Target, ASCH domain-containing protein: MEKKKVILTLCKSFPVTHSKAGEATDFEKKLKDKSKIHTIRYNAKNVWDGRYKDIVSGKKYLSIREWTGRPYNSEQKEIAQLPKIGLQHVTMTYSSEDAYPEIWIDNKKVSIHEVAKNDGLSVEDFVEWFFGSSKENVFEGVVIHFTKYRY

Starting minibinder: MSRAELDRRLAAAGRAVLAAARRRGIPEPEEEVRILVYLFARYARQIEDGSDLEDEAEDLFDARADILRLMGLDRVVDRYGDIADEYAAFLRSQ

Modelled complex:
């Protein structure tokens, strides 16, 4: 094996801080039927910019994984290998006066309905995922694209 | 850094994780301690075995850090990164 991997773990169930905690996300099925075409992550210390460069250069590939049992107490299963990905920078802001967060991707305002759908979630579940337990009214991170779609 | 000092830092990190999770009302706050222990054990295994898992342990740490940020546990995330770096340095100094 000459190529190294970047591991991206998808959650099989909603996080403990979500109202649907423990319920299935069905992200593997959604990845396979192409209804989930990206994921959104923090980009602390620009870690995904570095990983993106490694994948684009051919040094690494994206290994999409899920836990086979209890997280951090079981083996992981690789559910996809992606030799290419996309990366766009995202900012989401959420005022208590608004029904939904505003989403800006690469400095363009985009529909939260489209972003949530592409992330494999309802709008309500998406909002709760990113803002339900956070102290912050702002999320800054990256959209990691599994397909050629771009905003 | 000695083995005894590393063990003390790991114990302190566990206490900080537990306290932060409790303050936030996170369900099963002891689970966050178990995850920390798992991650450090995985780093140790990688270095002992000389395995291909080196990048995997880092990626798993980063993935947990993102979850902790979503839970509002930012202070713990900073400590997580520092401890991972120190742990790697300790193991390389063996």
């Amino acid at each position: 094996m000459e190529k190294k991997k970047v591991i991206l773990t998808l959650c099989k169930s909603f996080p403990v801080t979500h109202s649907k905690a423990g319920e299935a996300t069905d992200f593997e099925k959604k990845l396979k039927d192409k209804s989930k075409i990206h994921t959104i992550r923090y980009n602390a210390k620009n870690v995904w910019d570095g990983r993106y460069k490694d994948i684009v250069s051919g040094k690494k590939y994206l290994s999409i994984r899920e836990w086979t049992g209890r997280p951090y107490n079981s083996e992981q299963k690789e559910i996809a290998q992606l030799p290419k990905i996309g990366l766009q920078h995202v900012t989401m802001t959420y005022s208590s006066e608004d029904a939904y967060p505003e989403i800006w991707i690469d400095n363009k305002k985009v529909s939260i309905h489209e972003v949530a759908k592409n992330d494999g979630l309802s709008v309500e579940d998406f909002v709760e995922w990113f803002f339900g337990s956070s102290k912050e009214n702002v999320f800054e991170g990256v959209v990691i694209h599994f397909t050629k779609y771009r905003y | 850094m000695s083995r005894a000092e590393l063990d003390r830092r790991l114990a302190a990190a566990g206490r900080a994780v537990l306290a932060a999770a409790r303050r936030r009302g996170i369900p099963e706050p002891e689970e966050e301690v178990r995850i920390l222990v798992y991650l450090f054990a995985r780093y140790a295994r990688q270095i002992e075995d000389g395995s291909d898992l080196e990048d995997e342990a880092e990626d798993l740490f980063d993935a947990r850090a993102d979850i902790l940020r979503l839970m509002g546990l930012d202070r713990v995330v900073d400590r997580y990164g520092d401890i991972a770096d120190e742990y790697a340095a300790f193991l390389r100094s063996q």

All structures and changes in binding described here are computational predictions, not experimental observations.

## Round 1: E56G + R64G

E56G + R64G ranks far below the starting design, which remains the current lead. In binder helix 3, Glu56 forms salt bridges with target Lys5 and Arg65 and rests against Ile7, while binder Arg64 lies against target Tyr72. The variant cannot be placed reliably on the target. Glycine removes both side chains and may also loosen the helix.

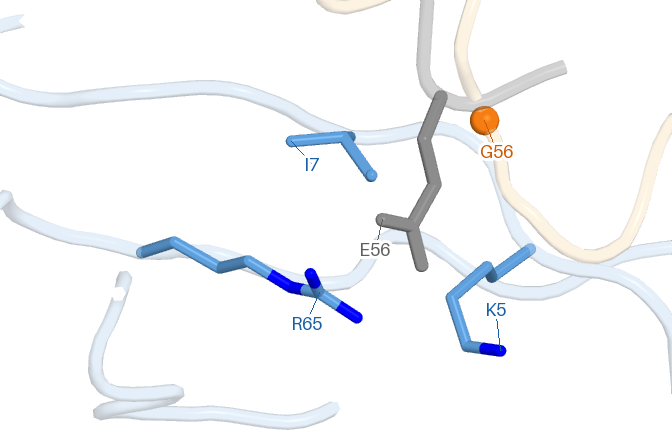
E56G with target Lys5, Ile7 and Arg65, showing the old side chain in gray, the new residue in orange and target residues in blue. In every panel, a dashed line is a polar contact in that particular model; some don't hold up in repeat predictions, and the text doesn't count them.

## Round 2: E56D + M71D

With E56D + M71D, predicted affinity is much lower, and no dependable binding mode emerges. Aspartate keeps the charge of binder Glu56 but may be too short to reach target Lys5 and Arg65. Replacing binder Met71, which grazes target Val16, Thr17 and Ser133, also puts a charge beside a partly nonpolar patch. Either substitution could be responsible.

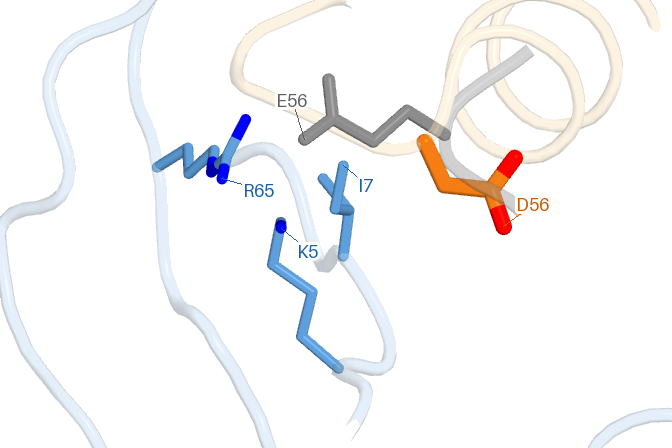
E56D overlaid on the earlier design's pose, with target Lys5, Ile7 and Arg65.

## Round 3: R34I + L60F

R34I + L60F scores far below the current lead, and its placement is uncertain. Binder Arg34, in helix 2, sits near the like charge of target Arg70, but also contacts Tyr72 and hydrogen-bonds to the backbone of Pro71 and Tyr72. An isoleucine side chain cannot make those bonds. Binder Leu60 fits against target Trp67, where phenylalanine may be too bulky.

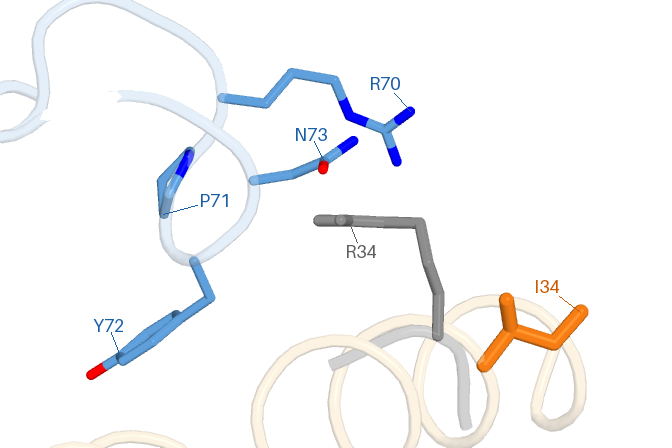
R34I with target Arg70, Pro71, Tyr72 and Asn73.

## Round 4: I67D

The modelled interaction gets stronger with I67D, which becomes the current lead. Ile67, in binder helix 3, has no consistent target partner, whereas aspartate lightly contacts target Tyr72. Binder Leu70 also gains a backbone-to-backbone hydrogen bond with target Ser134. The direct contact is small, so the benefit may come from a subtle change in how the helix sits.

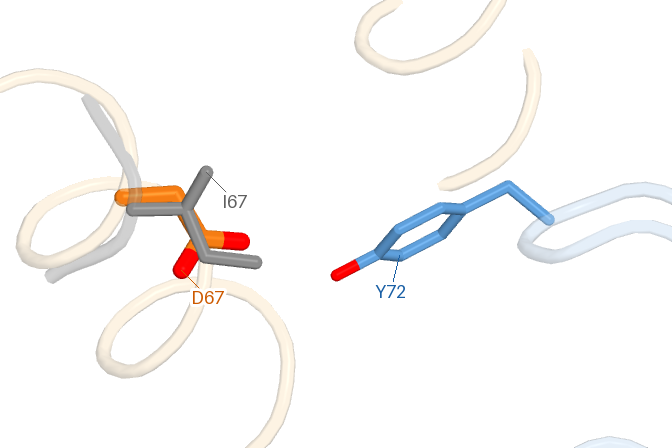
I67D beside target Tyr72.

## Round 5: Y38F

Y38F leaves predicted affinity about the same and is not carried forward. At this helix 2 position, both rings lie against target Trp67 and Tyr72, suggesting that the binder's hydroxyl adds little.

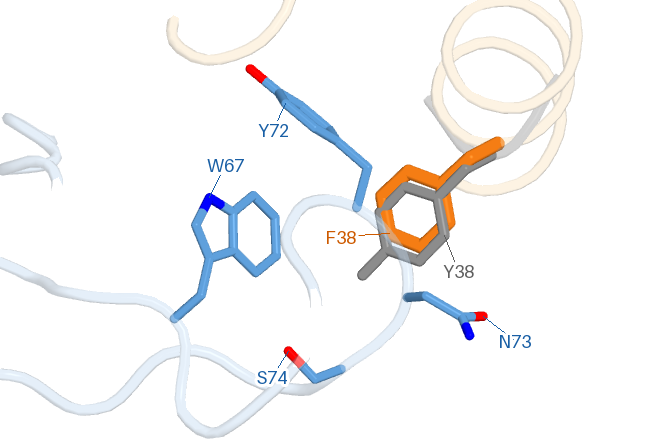
Y38F with target Trp67, Tyr72, Asn73 and Ser74.

## Round 6: I26G + R34E

I26G + R34E is predicted to bind far worse, with no trustworthy model of the complex. Glutamate might seem a better neighbour for target Arg70, but it cannot donate the hydrogen bonds that binder Arg34 makes to the target backbone at Pro71 and Tyr72. Binder Ile26 only brushes target Thr17, though glycine could contribute by making the binder loop more flexible.

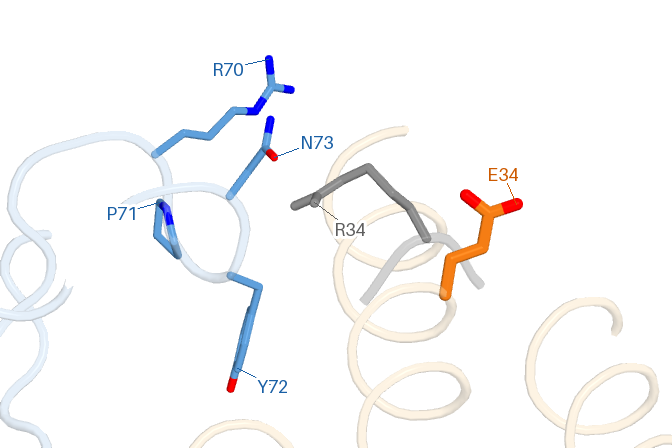
R34E with target Arg70, Pro71, Tyr72 and Asn73.

## Round 7: E56A + D59Q

The pair E56A + D59Q ranks much lower and has no reliable placement. In the current lead, binder Glu56 and Asp59 form salt bridges with target Arg65 and Arg51, respectively. Both contact target Ile7, and Asp59 hydrogen-bonds to its backbone. Removing two negative charges probably spoils the match to this basic patch.

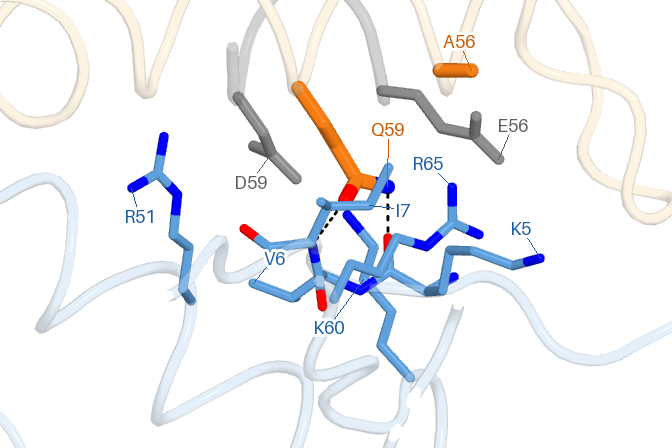
E56A + D59Q with target residues including Lys5, Ile7, Arg51 and Arg65.

## Round 8: D74K + G81D

With D74K + G81D, predicted affinity is much higher, and both helix 4 substitutions join I67D in the current lead. Binder Asp74 sits near target Glu136, a likely repulsion, whereas the new lysine lies against target Tyr42. Binder position 81 goes from no regular contact to skimming target Ala44 and Lys45.

Elsewhere, binder Asp82 gains a salt bridge with target Lys45, and binder Asp67 and the Arg64 backbone gain hydrogen bonds to target Tyr72. Binder Glu31 loses its salt bridge with target Arg70, while binder Arg34 loses its proximity to that arginine and its bond to target Pro71. Charge relief and the new bonds plausibly explain the gain, but neither substitution can be credited alone.

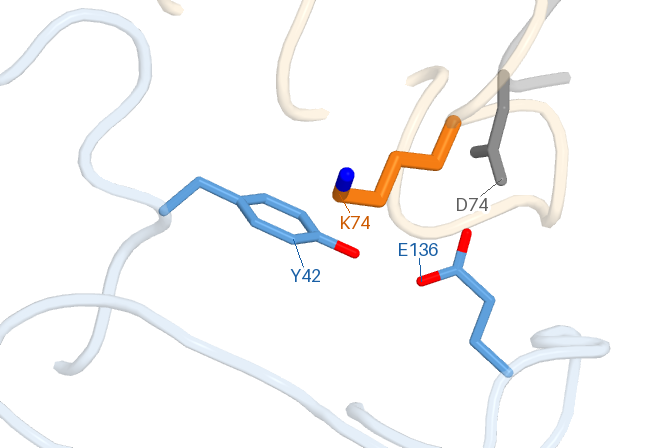
D74K with target Tyr42 and Glu136.

## Round 9: D62E + D66E

D62E + D66E makes the modelled interaction much weaker, although both charges are preserved. Binder Asp62 forms a salt bridge with target Arg51, which glutamate hardly contacts. At binder position 66, glutamate keeps the contact with target Tyr42, adds a hydrogen bond to its backbone and reaches Arg41. The lost salt bridge may outweigh these additions, or the longer side chains may fit poorly.

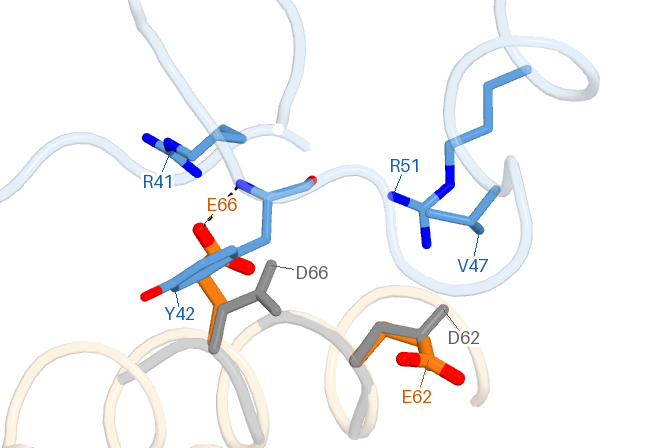
D62E + D66E with target Arg41, Tyr42, Val47 and Arg51.

## Round 10: A63F + K74M

A63F + K74M scores far below the current lead. Binder Ala63 only grazes target Tyr72, while phenylalanine reaches target Thr9, Cys11 and Arg41. Binder Met74 lacks the lysine's contact with target Tyr42.

Binder Glu31 and Arg34 recover their earlier contacts, but binder Asp55 loses a salt bridge with target Lys60, and binder Arg64 and Asp67 lose their hydrogen bonds to target Tyr72. The large ring may displace helix 3, and losing the lysine may matter too.

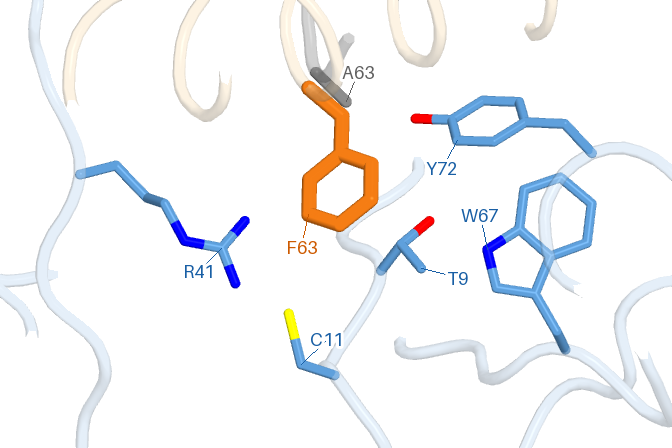
A63F with target Thr9, Cys11, Arg41, Trp67 and Tyr72.

## Round 11: R24L + K74D

Predicted affinity is far lower for R24L + K74D. Binder Arg24, in helix 1, hydrogen-bonds to the backbone of target Ser133 and leans on Lys135 despite their like charges. Leucine keeps neither contact. Binder Asp74 again puts a negative charge near target Glu136.

The earlier contacts of binder Glu31 and Arg34 return, but the Asp67 bond to target Tyr72 disappears, as do the salt bridges from binder Asp82 and Asp85 to target Lys45. Renewed repulsion may unsettle helix 4, although its effect cannot be separated from that of R24L.

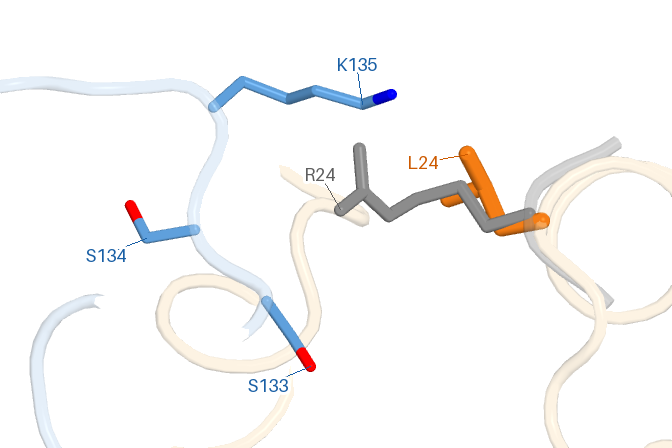
R24L with target Ser133, Ser134 and Lys135.

## Round 12: Y43L + K74R

Y43L + K74R ranks about level with the current lead and is not kept. Binder position 43, in helix 2, makes no lasting target contact with either side chain. Binder Arg74 trades the lysine's contact with target Tyr42 for a salt bridge with Glu136. Either positive residue seems acceptable here, assuming the two substitutions do not offset each other.

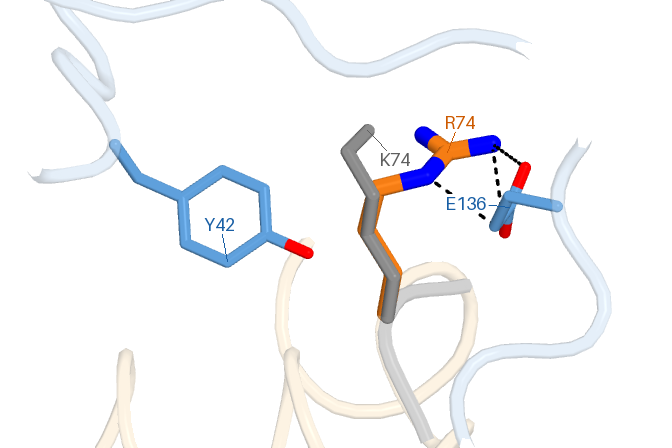
K74R with target Tyr42 and Glu136.

## Round 13: D66I + D81N

The variant D66I + D81N is predicted to bind much worse, and its position on the target is unresolved. In the current lead, binder Asp66 rests against target Tyr42, while binder Asp81 only skims target Ala44 and Lys45. Both charges are removed, and the branched, nonpolar isoleucine may fit badly beside the tyrosine.

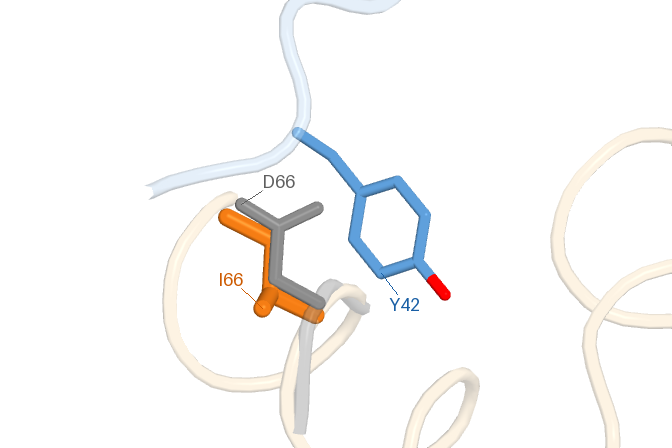
D66I beside target Tyr42.

## Round 14: R64E + D66Y

R64E + D66Y ranks far lower and yields no convincing complex. Binder Arg64 lies along target Tyr72 and bonds to it through its own backbone, while binder Asp66 meets target Tyr42. Charge reversal on an already acidic helix, or the bulk of the new ring, could disturb these contacts.

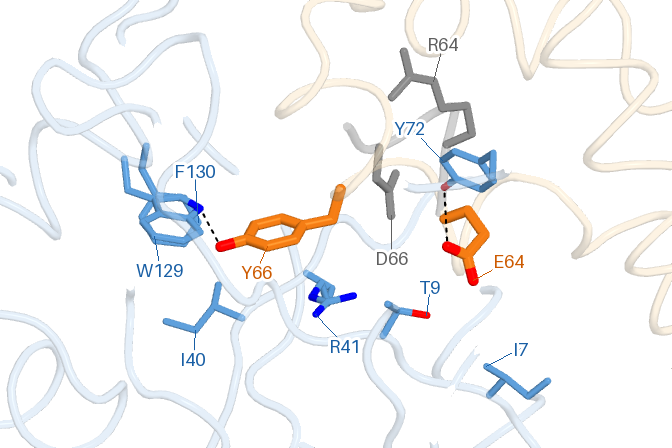
R64E + D66Y with target residues including Arg41, Tyr72, Trp129 and Phe130.

## Round 15: D81N

On its own, D81N scores about the same as the current lead, which stays in place. The faint contacts with target Ala44 and Lys45 vanish, so the charge at binder position 81 appears dispensable. This points to D66I as the likely cause of the drop in round 13.

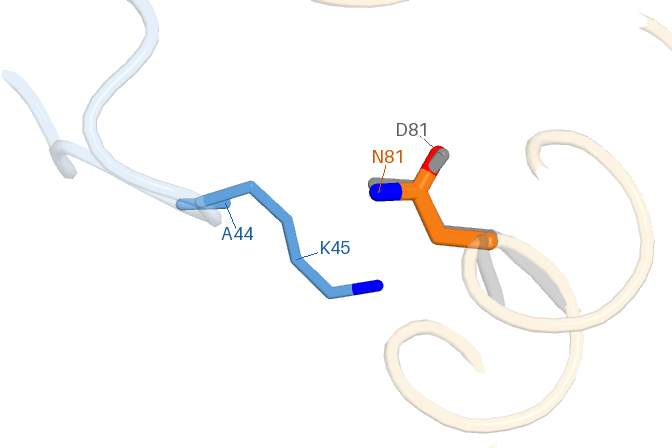
D81N with target Ala44 and Lys45.

## Round 16: P27I

The modelled interaction gets much weaker with P27I, and the binder has no well-defined placement. Binder Pro27 only brushes target Val16, so its contacts do not explain the drop. Proline may instead hold the loop between helices 1 and 2 in a suitable shape.

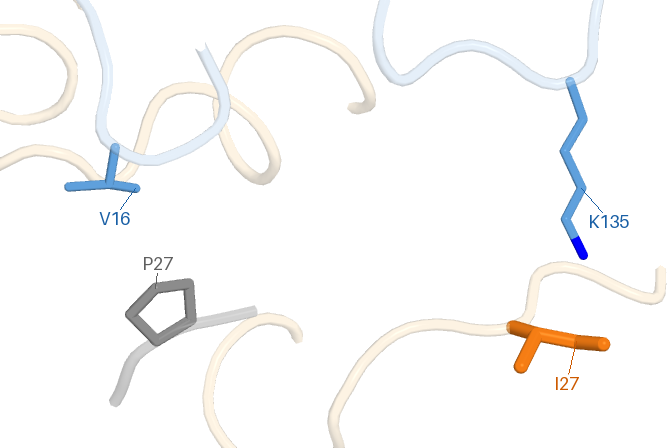
P27I overlaid on the earlier design's pose, with target Val16 and Lys135.

## What the predictions favor

The best design overall carries I67D + D74K + G81D. It ranks far above the start, and its interface is predicted with confidence.

Final sequence: MSRAELDRRLAAAGRAVLAAARRRGIPEPEEEVRILVYLFARYARQIEDGSDLEDEAEDLFDARADDLRLMGLKRVVDRYDDIADEYAAFLRSQ

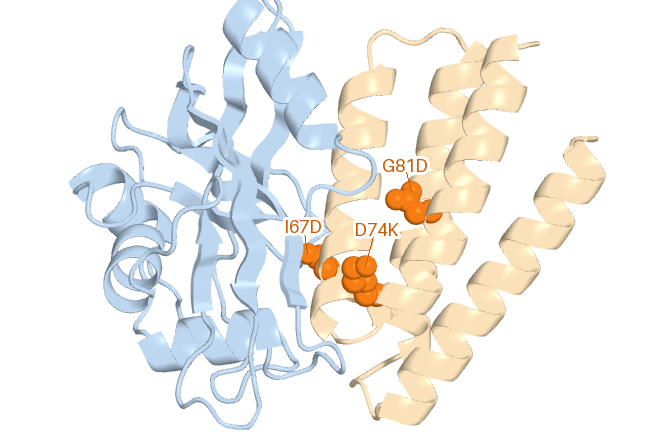
The final complex, with the target pale blue, the binder pale orange and side chains that differ from the start as orange spheres.

The predictions favor an acidic helix 3 as the core of the interface. Binder Asp55 pairs with target Lys60, Asp59 and Asp62 pair with target Arg51, and Glu56 contacts target Ile7. Nonpolar binder side chains meet the aromatic residues: Ile35 and Leu39 on target Tyr72, Leu60 on target Trp67, and Leu70 on target Tyr42 and Phe130. Binder Arg64 and Asp67 add hydrogen bonds to target Tyr72, and Asp67 is the only gain isolated by a single substitution.

In helix 4, the predictions favor lysine or arginine at position 74, near target Tyr42 and Glu136, with Asp82 and Asp85 facing target Lys45. The binder tolerates Phe38, Leu43 and Asn81.

The predictions argue against isoleucine at binder position 27 and probably against larger residues at 66. With less certainty, because the evidence comes from paired substitutions, they also disfavor neutralizing or resizing the acids at 56, 59 and 62, adding bulk at 60 or 63, placing an acid at 74, and replacing Arg24, Arg34 or Arg64.